Q: How does an antibody grip a surface where small aliphatic side chains lie among polar groups and positive charges? That is the problem posed by this site on an XRE family transcriptional regulator from Actinomycetes.

The target sequence is: MGRRKDEIELGSGVHCRLDELLQDRVMTLTRLGELAGVSIVNLSVLKNDRAKAIRFSTLVSICRALECEIGELLVLEK

The starting antibody Fv is: VH: EVQLVESGAEVKKPGSSVKVSCKASGDSFSDHVTSWVRQAPGQGLEWMGGILPFDGLTNYAQKFQGRVTITADESTSTAYMELSSLRSEDTAVYYCARLPYEGAYTDDGDYDTAVWGQGTTVTVSS VL: QSALTQPASVSGSLGQSVTISCTGSSSNIGGGFGVSWYQQHPGKAPNLMIYDTTRASGVSNRFSGSKSGNTASLTISGLQAEDEADYYCSSLDVSNIYVFGGGTKLTVL

Backbone model:
Amino acid sequence: MGRRKDEIELGSGVHCRLDELLQDRVMTLTRLGELAGVSIVNLSVLKNDRAKAIRFSTLVSICRALECEIGELLVLEK
Amino acid sequence: EVQLVESGAEVKKPGSSVKVSCKASGDSFSDHVTSWVRQAPGQGLEWMGGILPFDGLTNYAQKFQGRVTITADESTSTAYMELSSLRSEDTAVYYCARLPYEGAYTDDGDYDTAVWGQGTTVTVSS
Amino acid sequence: QSALTQPASVSGSLGQSVTISCTGSSSNIGGGFGVSWYQQHPGKAPNLMIYDTTRASGVSNRFSGSKSGNTASLTISGLQAEDEADYYCSSLDVSNIYVFGGGTKLTVL
């Protein structure tokens, strides 16, 4: 059996624009984690396009802390 | 399914160091935090630190800062925890674990899972 | 010192309900970080029961979790003999560490 969820989603197809959003707001990962209640480890996984799943509650918390819409944070890879 | 397998029991003298290994079977080792949690006899669980292998991000509990070093070898899917300057109070079972955390996962699987190694008994005696 | 405070022990009779509290601060539970509850029987590794309000796979619906402000609670209804164990809460903290409660021994009478 050679197929797994991660093999099916080779390179998830989603790009996270967290770096750009943080730069625009002059905000650190540490500060975002404090505001959103999300660990820096979790944010690093997102920032580096390593996440294959994310809870909606986490999306809401991050987007509210950044004052952005979900579609500004996550986009399809070109 | 992910399994964490730790190295065997150790008997150490005070002042020495111990290095415990934790081999992950399954996929996505580099994308998951491996945490180390210890438990002294009759005592509670104590988080020591953890590592995210793909970028080497480490965090340590303040109590162990300066004595603990956590590393990862992605080629063997193995994490290591080294505790130096051992004392008798360091006698404990040392677990590696993949603990749940909020909400960006490198697996599409169950978000409410945890995986624990079998535990490594380290005895520090003179 | 434990950043999360739990009672040292609780007890209940077979078939009754008990609640175990876990109190942290605005830097962990009160900051929106998730709370894990672990059950540990003697000689065994801990076993995840609840993450926030979601039961881990295979965990009886007799176990439920809640939180409000700085405090999380684990409630076990319909107590059974096998529920006698140590219970730990855990949370991430803004300092990017995990913190565990000191543990609660549940005795089933």
């Amino acid at each position: 059996m050679g197929r797994r969820k991660d093999e099916i989603e080779l390179g998830s197809g989603v790009h996270c624009r967290l770096d750009e959003l943080l730069q625009d707001r002059v905000m650190t990962l540490t500060r975002l984690g404090e505001l959103a209640g999300v660990s820096i480890v979790n944010l690093s996984v997102l920032k580096n396009d390593r996440a294959k799943a994310i809870r909606f509650s986490t999306l809401v918390s991050i987007c509210r802390a950044l004052e952005c819409e979900i579609g500004e944070l996550l986009v399809l890879e070109k | 399914e992910v399994q964490l397998v730790e190295s065997g029991a150790e008997v150490k003298k005070p002042g020495s160091s111990v290095k415990v290994s934790c081999k992950a079977s399954g996929d996505s080792f580099s994308d998951h935090v491996t945490s180390w949690v210890r438990q002294a006899p009759g005592q509670g669980l104590e988080w020591m630190g953890g590592i995210l292998p793909f970028d080497g991000l480490t965090n340590y509990a303040q109590k162990f800062q300066g004595r603990v070093t956590i590393t990862a070898d992605e080629s063997t899917s193995t994490a290591y925890m080294e505790l130096s300057s051992l004392r008798s109070e360091d006698t404990a079972v040392y677990y590696c674990a993949r603990l749940p955390y909020e909400g960006a996962y490198t697996d599409d699987g169950d978000y409410d899972t945890a995986v624990w190694g079998q535990g490594t008994t380290v005895t520090v005696s003179s | 010192q434990s950043a999360l405070t739990q009672p040292a022990s609780v007890s209940g009779s077979l078939g009754q309900s008990v609640t175990i509290s876990c109190t942290g601060s605005s830097s962990n539970i009160g900051g929106g970080f998730g709370v894990s509850w672990y059950q540990q029987h003697p000689g065994k590794a801990p076993n995840l029961m609840i993450y926030d309000t979601t039961r881990a796979s295979g965990v009886s619906n007799r176990f439920s979790g809640s939180k409000s402000g700085n405090t999380a609670s684990l409630t076990i209804s319909g107590l059974q003999a096998e529920d006698e164990a140590d219970y730990y809460c855990s949370s991430l903290d803004v300092s990017n560490i995990y913190v565990f409660g000191g543990g609660t021994k549940l005795t089933v009478l």

A: It has to cover the greasy parts without stranding polar groups away from water. The structures here are computed rather than measured, as is every verdict on whether a mutation strengthens, weakens or maintains binding. Numbering runs sequentially along each chain, not by an antibody scheme. Antibody residues are marked VH or VL, and unmarked residues belong to the target.

Q: What does VH Ala104→Ile/VL Asn96→Ser do?

A: The modelled interaction gets stronger, and this mutant becomes the template, the design on which further mutations are made and judged. In CDR-H3, alanine touches Ile54 and hydrogen-bonds to Asn42 through its backbone. Isoleucine gives up that bond but lies against Asn42, Val45, Leu46, Ile54 and Thr58. In CDR-L3, serine keeps asparagine's bond to the Ile40 backbone while losing its packing there. Filling a largely hydrophobic hollow is the likely benefit, though the mutations arrive together and neither can take sole credit.

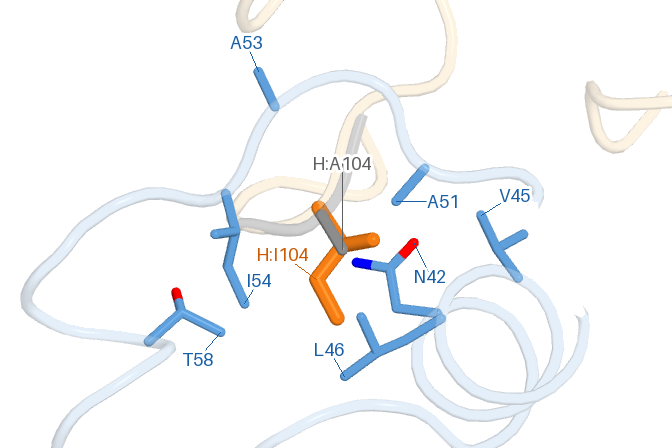
VH Ala104→Ile is shown with Asn42, Val45, Leu46, Ile54 and Thr58, with the old side chain gray, the new one orange and target residues blue. Only one of the repeated predictions is pictured each time, with dashes for its possible hydrogen bonds; the text goes by what most predictions agree on, which may be fewer bonds.

Q: What about VH Tyr111→Trp?

A: It ranks worse, so the template stands. This CDR-H3 tyrosine rests on Ala53, whereas tryptophan finds no lasting contact. The larger ring probably cannot settle into the same space.

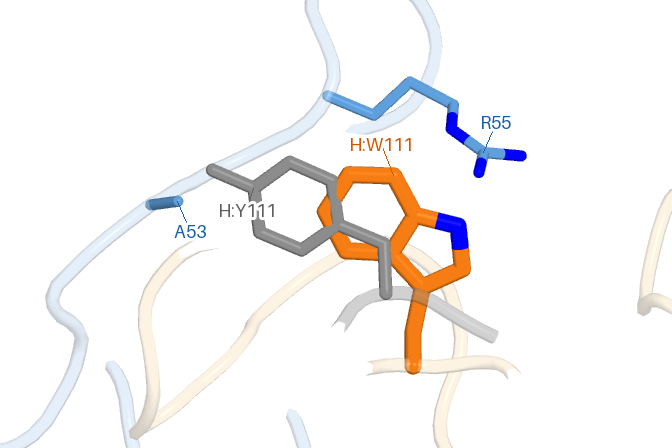
VH Tyr111→Trp is shown with Ala53 and Arg55.

Q: How does VH Leu57→Phe fare?

A: It is predicted to improve binding and joins the template. Both side chains reach from CDR-H2 to Ile40 and Val41, but a broad ring may cover these aliphatic residues more fully. Elsewhere, VH Glu102 trades its backbone bond to Asn42 for side-chain bonds to Ser39 and Asn42, and VL Val94 meets Thr30. VH Tyr101 leaves Val41, and VL Ser96 loses its bond to the Ile40 backbone.

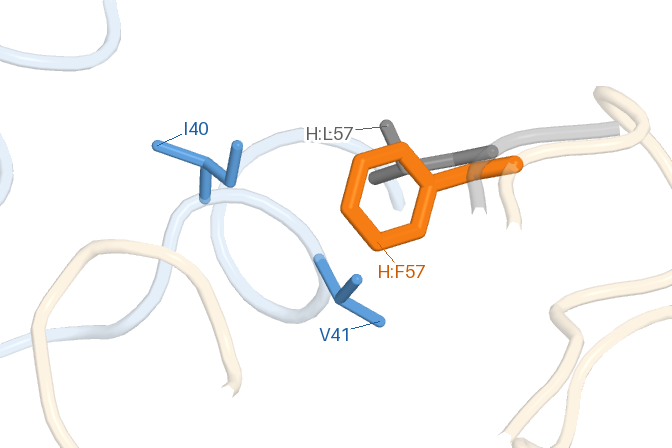
VH Leu57→Phe appears beside Ile40 and Val41.

Q: And VH Glu102→Thr?

A: It ranks about the same, and glutamate stays. Glutamate hydrogen-bonds to Ser39 and Asn42, and through its backbone to Thr58, while threonine only grazes Gly37, Val38, Asn42 and Thr58. Those bonds may do little more than repay the cost of taking a carboxylate out of water.

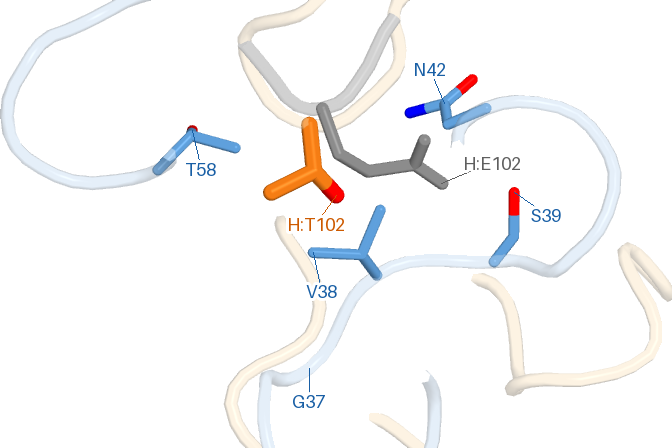
VH Glu102→Thr is drawn with Gly37, Val38, Ser39, Asn42 and Thr58.

Q: What happens with VL Ser95→Phe?

A: Predicted binding is essentially unchanged, so the mutation is not kept. Serine in CDR-L3 skims Ile40. Phenylalanine leans on Thr30, but neighbouring VL Ser96 loses a bond to the Val41 backbone, and gain and loss may cancel.

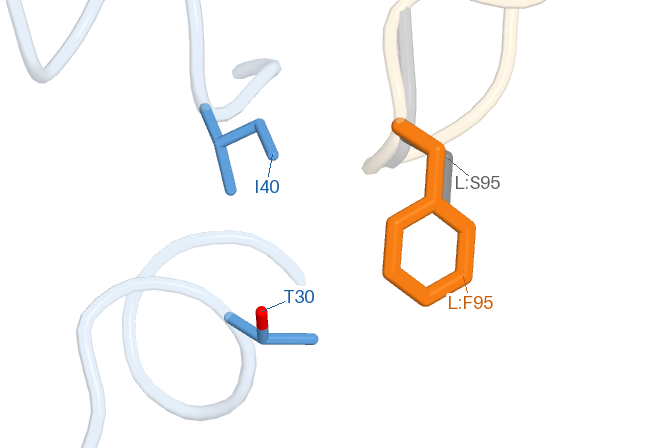
VL Ser95→Phe is shown with Thr30 and Ile40.

Q: What is the effect of VH Phe54→Asp?

A: The modelled interaction gets weaker, and phenylalanine remains. Its ring, in CDR-H2, spans Val45, Asn48 and Arg50. Aspartate retains only Arg50 of these and adds a backbone bond to Arg3. The salt bridge to Arg50 passes from VH Asp31 to VH Asp55, VH Phe57 leaves Ile40, and VH Glu102 loses its bond to Asn42. Even beside an arginine, negative charge seems a poor substitute for a broad nonpolar face.

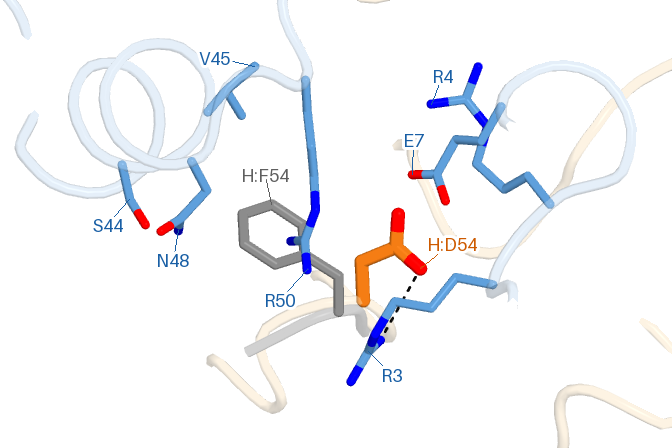
VH Phe54→Asp appears with target residues including Arg3, Val45, Asn48 and Arg50.

Q: How about VH Phe54→Thr/VH Tyr105→Lys?

A: This mutant scores far below the template and is dropped. In the template, VH Phe54 covers its patch, while VH Tyr105 pairs backbone to backbone with Lys52 and Ala53, rests on Ala53 and hydrogen-bonds to Arg55. The mutant cannot be placed reliably on the target, so its contacts are unknown. Losing both rings plausibly removes too much support, but the blame cannot be divided.

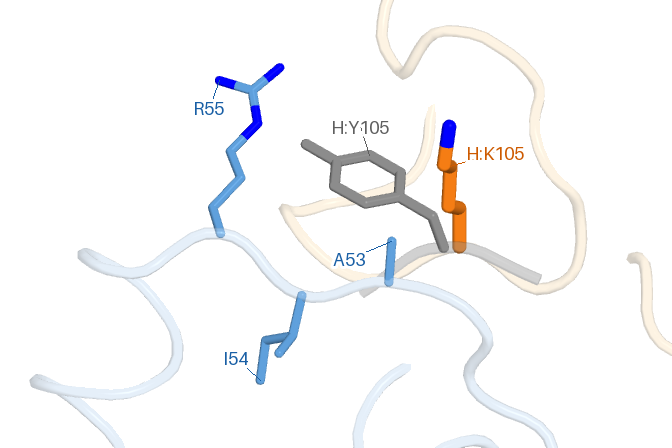
VH Tyr105→Lys is shown with Ala53, Ile54 and Arg55.

Q: What comes of VL Phe33→Leu?

A: It is expected to hurt and is left out. Either CDR-L1 side chain lies against Gly37 and Val38. VL Leu92 gains contact with Ser39, but hydrogen bonds disappear from VH Glu102 to Ser39 and Asn42, and from VL Ser96 to Ser39. A flat ring may suit the exposed backbone at a glycine better than a branched chain does.

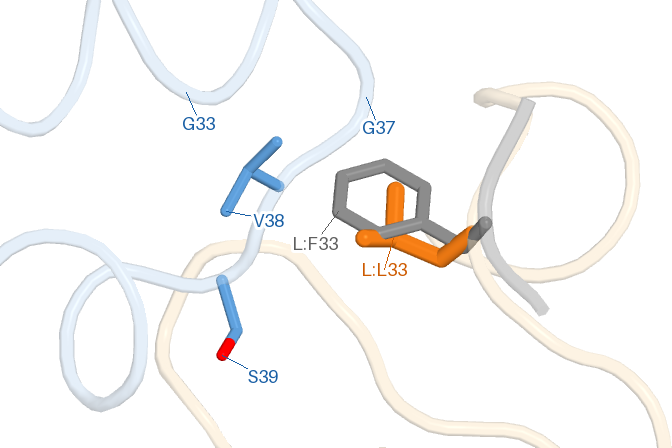
VL Phe33→Leu is drawn with Gly33, Gly37, Val38 and Ser39.

Q: And VH Tyr101→Glu?

A: It scores above the template and is carried forward. Tyrosine only brushes Asn42, and glutamate has no persistent partner, so direct contacts do not explain the gain. Longer-range attraction to a site bearing Arg50, Lys52 and Arg55 is one possibility.

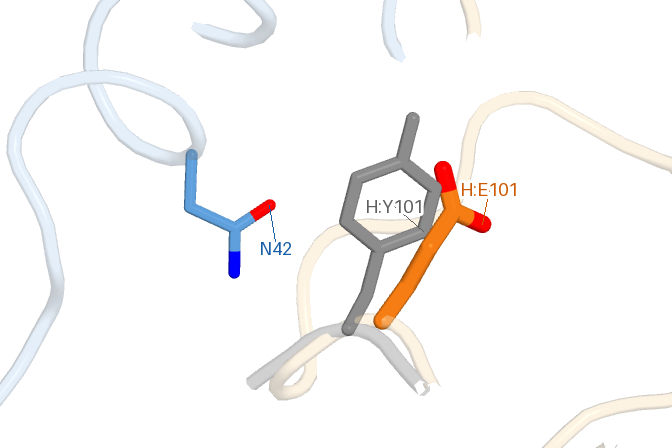
VH Tyr101→Glu appears with Asn42.

Q: What does VH Asp107→Gln do?

A: It ranks level with the template, which keeps aspartate. Aspartate makes glancing contact with Lys52, as glutamine does with Lys52 and Ala53. This position seems too peripheral for the lost charge to matter.

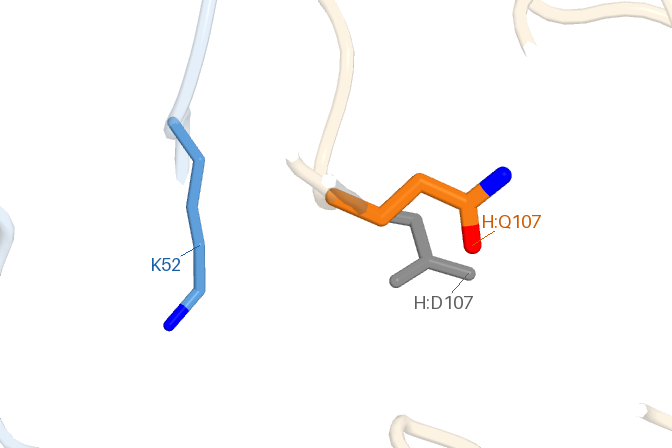
VH Asp107→Gln is shown with Lys52.

Q: How does VH Phe57→Leu/VH Tyr105→Trp compare?

A: It is predicted to impair binding severely, and neither mutation is kept. Leucine holds Val41 but lets go of Ile40. Tryptophan preserves the backbone pairing and the packing against Ala53 and Arg55, and adds Ile54, yet lacks tyrosine's hydrogen bond to Arg55. VH Thr106 also parts from Val45. Leucine already ranks below phenylalanine at VH 57, so the reversal probably contributes, leaving tryptophan's share uncertain.

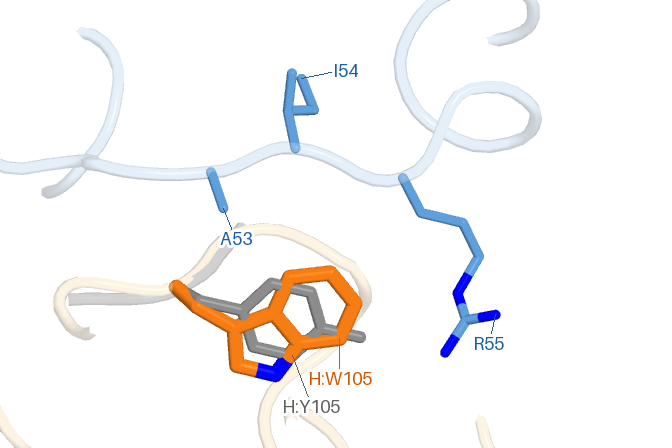
VH Tyr105→Trp is drawn with Ala53, Ile54 and Arg55.

Q: What about VL Gly32→His?

A: The modelled interaction gets much weaker, so glycine stays. Histidine presses against Gly37, which the CDR-L1 glycine scarcely reaches, while VH Glu102 loses its bonds to Ser39 and its packing against Asn42. Since threonine is tolerated at VH 102, those losses alone are an unlikely cause. The added bulk may instead distort the loop or shift how the antibody sits.

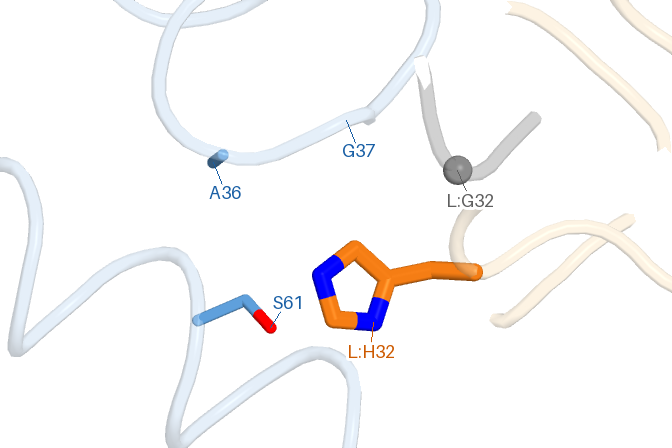
VL Gly32→His appears with Ala36, Gly37 and Ser61.

Q: What follows from VH Tyr111→Leu/VL Phe33→Trp?

A: The mutant ranks far worse and is set aside. Leucine loses tyrosine's contact with Ala53. Tryptophan extends beyond Gly37 and Val38 to Ser39, and VH Leu52 gains Val45, but VH Glu102 again loses its Ser39 bonds and Asn42 packing. Uncovering Ala53 and crowding the target loop could each contribute.

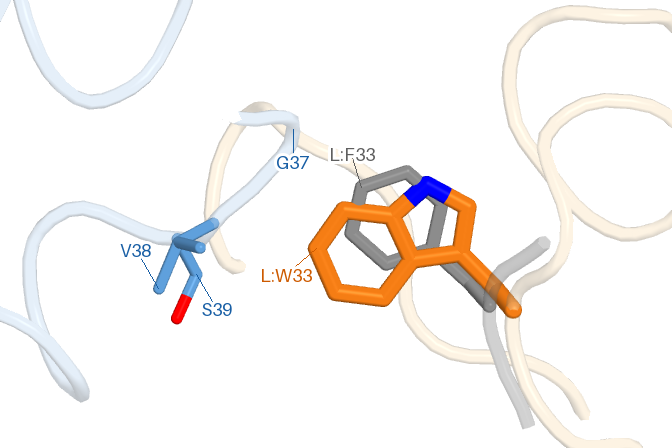
VL Phe33→Trp is shown with Gly37, Val38 and Ser39, with the old binder laid onto the new pose.

Q: And VL Asp93→Lys?

A: It scores below the template and is not adopted. Both CDR-L3 residues merely skirt Ser39, which gains contact with VL Leu92 and loses its bond from VL Ser96. These small shifts explain little, though a positive charge may be unwelcome near this basic site.

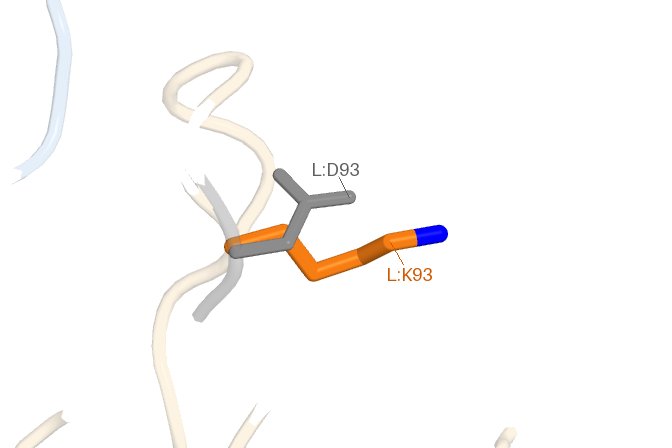
VL Asp93→Lys is shown with no target residue close enough to be drawn.

Q: How does VL Ser96→Tyr fare?

A: The modelled interaction holds about steady, and serine is retained. Serine hydrogen-bonds to Ser39 and the Val41 backbone and also touches Val41. Tyrosine lies against both without those bonds, so packing apparently can replace polar contact here.

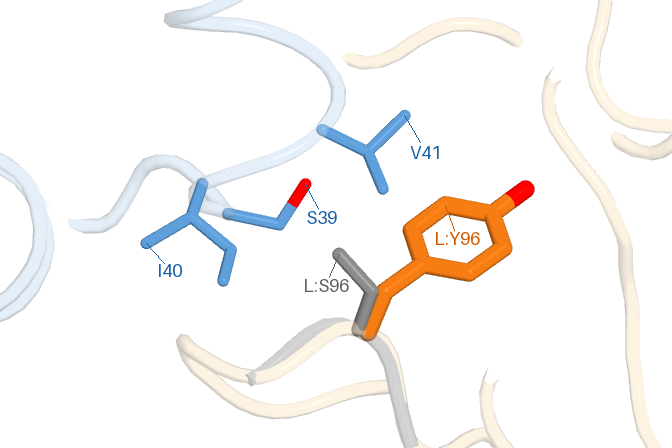
VL Ser96→Tyr appears with Ser39, Ile40 and Val41.

Q: What happens with VH Ile104→Gly?

A: It is expected to hurt greatly, so isoleucine remains. In the template it nestles among Asn42, Leu43, Val45, Leu46, Ile54 and Thr58, whereas glycine maintains no contact. VH Glu101 gains a backbone bond to Asn42, while VH Glu102 loses its Ser39 bonds and Asn42 packing. An emptied hollow and a floppier loop are the likely costs, which supports a role for isoleucine as an anchor.

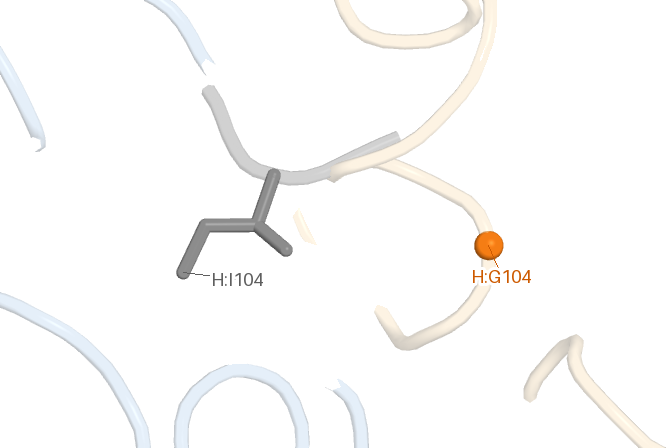
VH Ile104→Gly is shown with the old binder laid onto the new pose and no target residue near enough to be drawn.

Q: Which design is best overall?

A: The one carrying VH Leu57→Phe/VH Tyr101→Glu/VH Ala104→Ile/VL Asn96→Ser. It ranks far better than the start, and its interface is predicted with confidence.

Its sequence is: VH: EVQLVESGAEVKKPGSSVKVSCKASGDSFSDHVTSWVRQAPGQGLEWMGGILPFDGFTNYAQKFQGRVTITADESTSTAYMELSSLRSEDTAVYYCARLPEEGIYTDDGDYDTAVWGQGTTVTVSS VL: QSALTQPASVSGSLGQSVTISCTGSSSNIGGGFGVSWYQQHPGKAPNLMIYDTTRASGVSNRFSGSKSGNTASLTISGLQAEDEADYYCSSLDVSSIYVFGGGTKLTVL

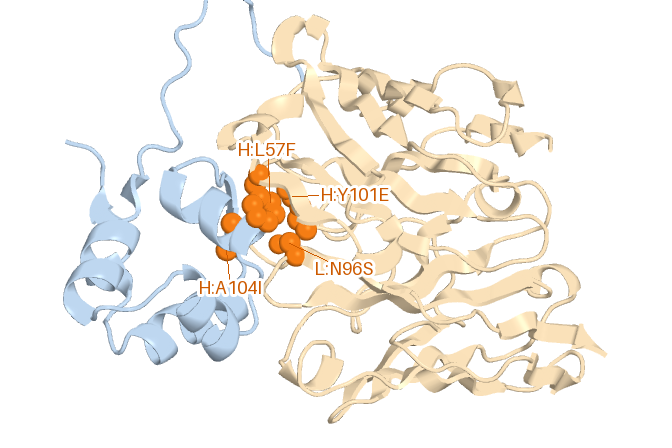
The whole final complex is shown with the target pale blue, the binder pale orange and side chains that differ from the start as orange spheres.

Q: What does this target want from a binder?

A: The predictions favor a substantial aliphatic side chain at VH 104, filling the hollow around Val45, Leu46 and Ile54. Around it they favor phenylalanines: VH 54 across Val45, Asn48 and Arg50, VH 57 over Ile40 and Val41, and VL 33 against Gly37 and Val38. Tyrosine is preferred at VH 111 beside Ala53. VH Tyr105 pairs with the target strand and bonds to Arg55, and it looks worth keeping, although its replacements appear only in double mutants.

Among polar groups, the best model has salt bridges from VH Asp31 to Arg50 and from VH Asp112 to Arg55, neither probed by mutation. Acidic residues rank better at VH 101 and VL 93 despite little direct contact, while VH 102, VH 107, VL 95 and VL 96 each tolerate the substitution tried.

The predictions argue against stripping the side chain from VH 104, trading the VH 54 ring for a small polar group, adding bulk at VL Gly32, enlarging VH Tyr111 or making VL 93 positive. They appear to reward side chains that fit their patch, and an added contact alone does not ensure a better rank.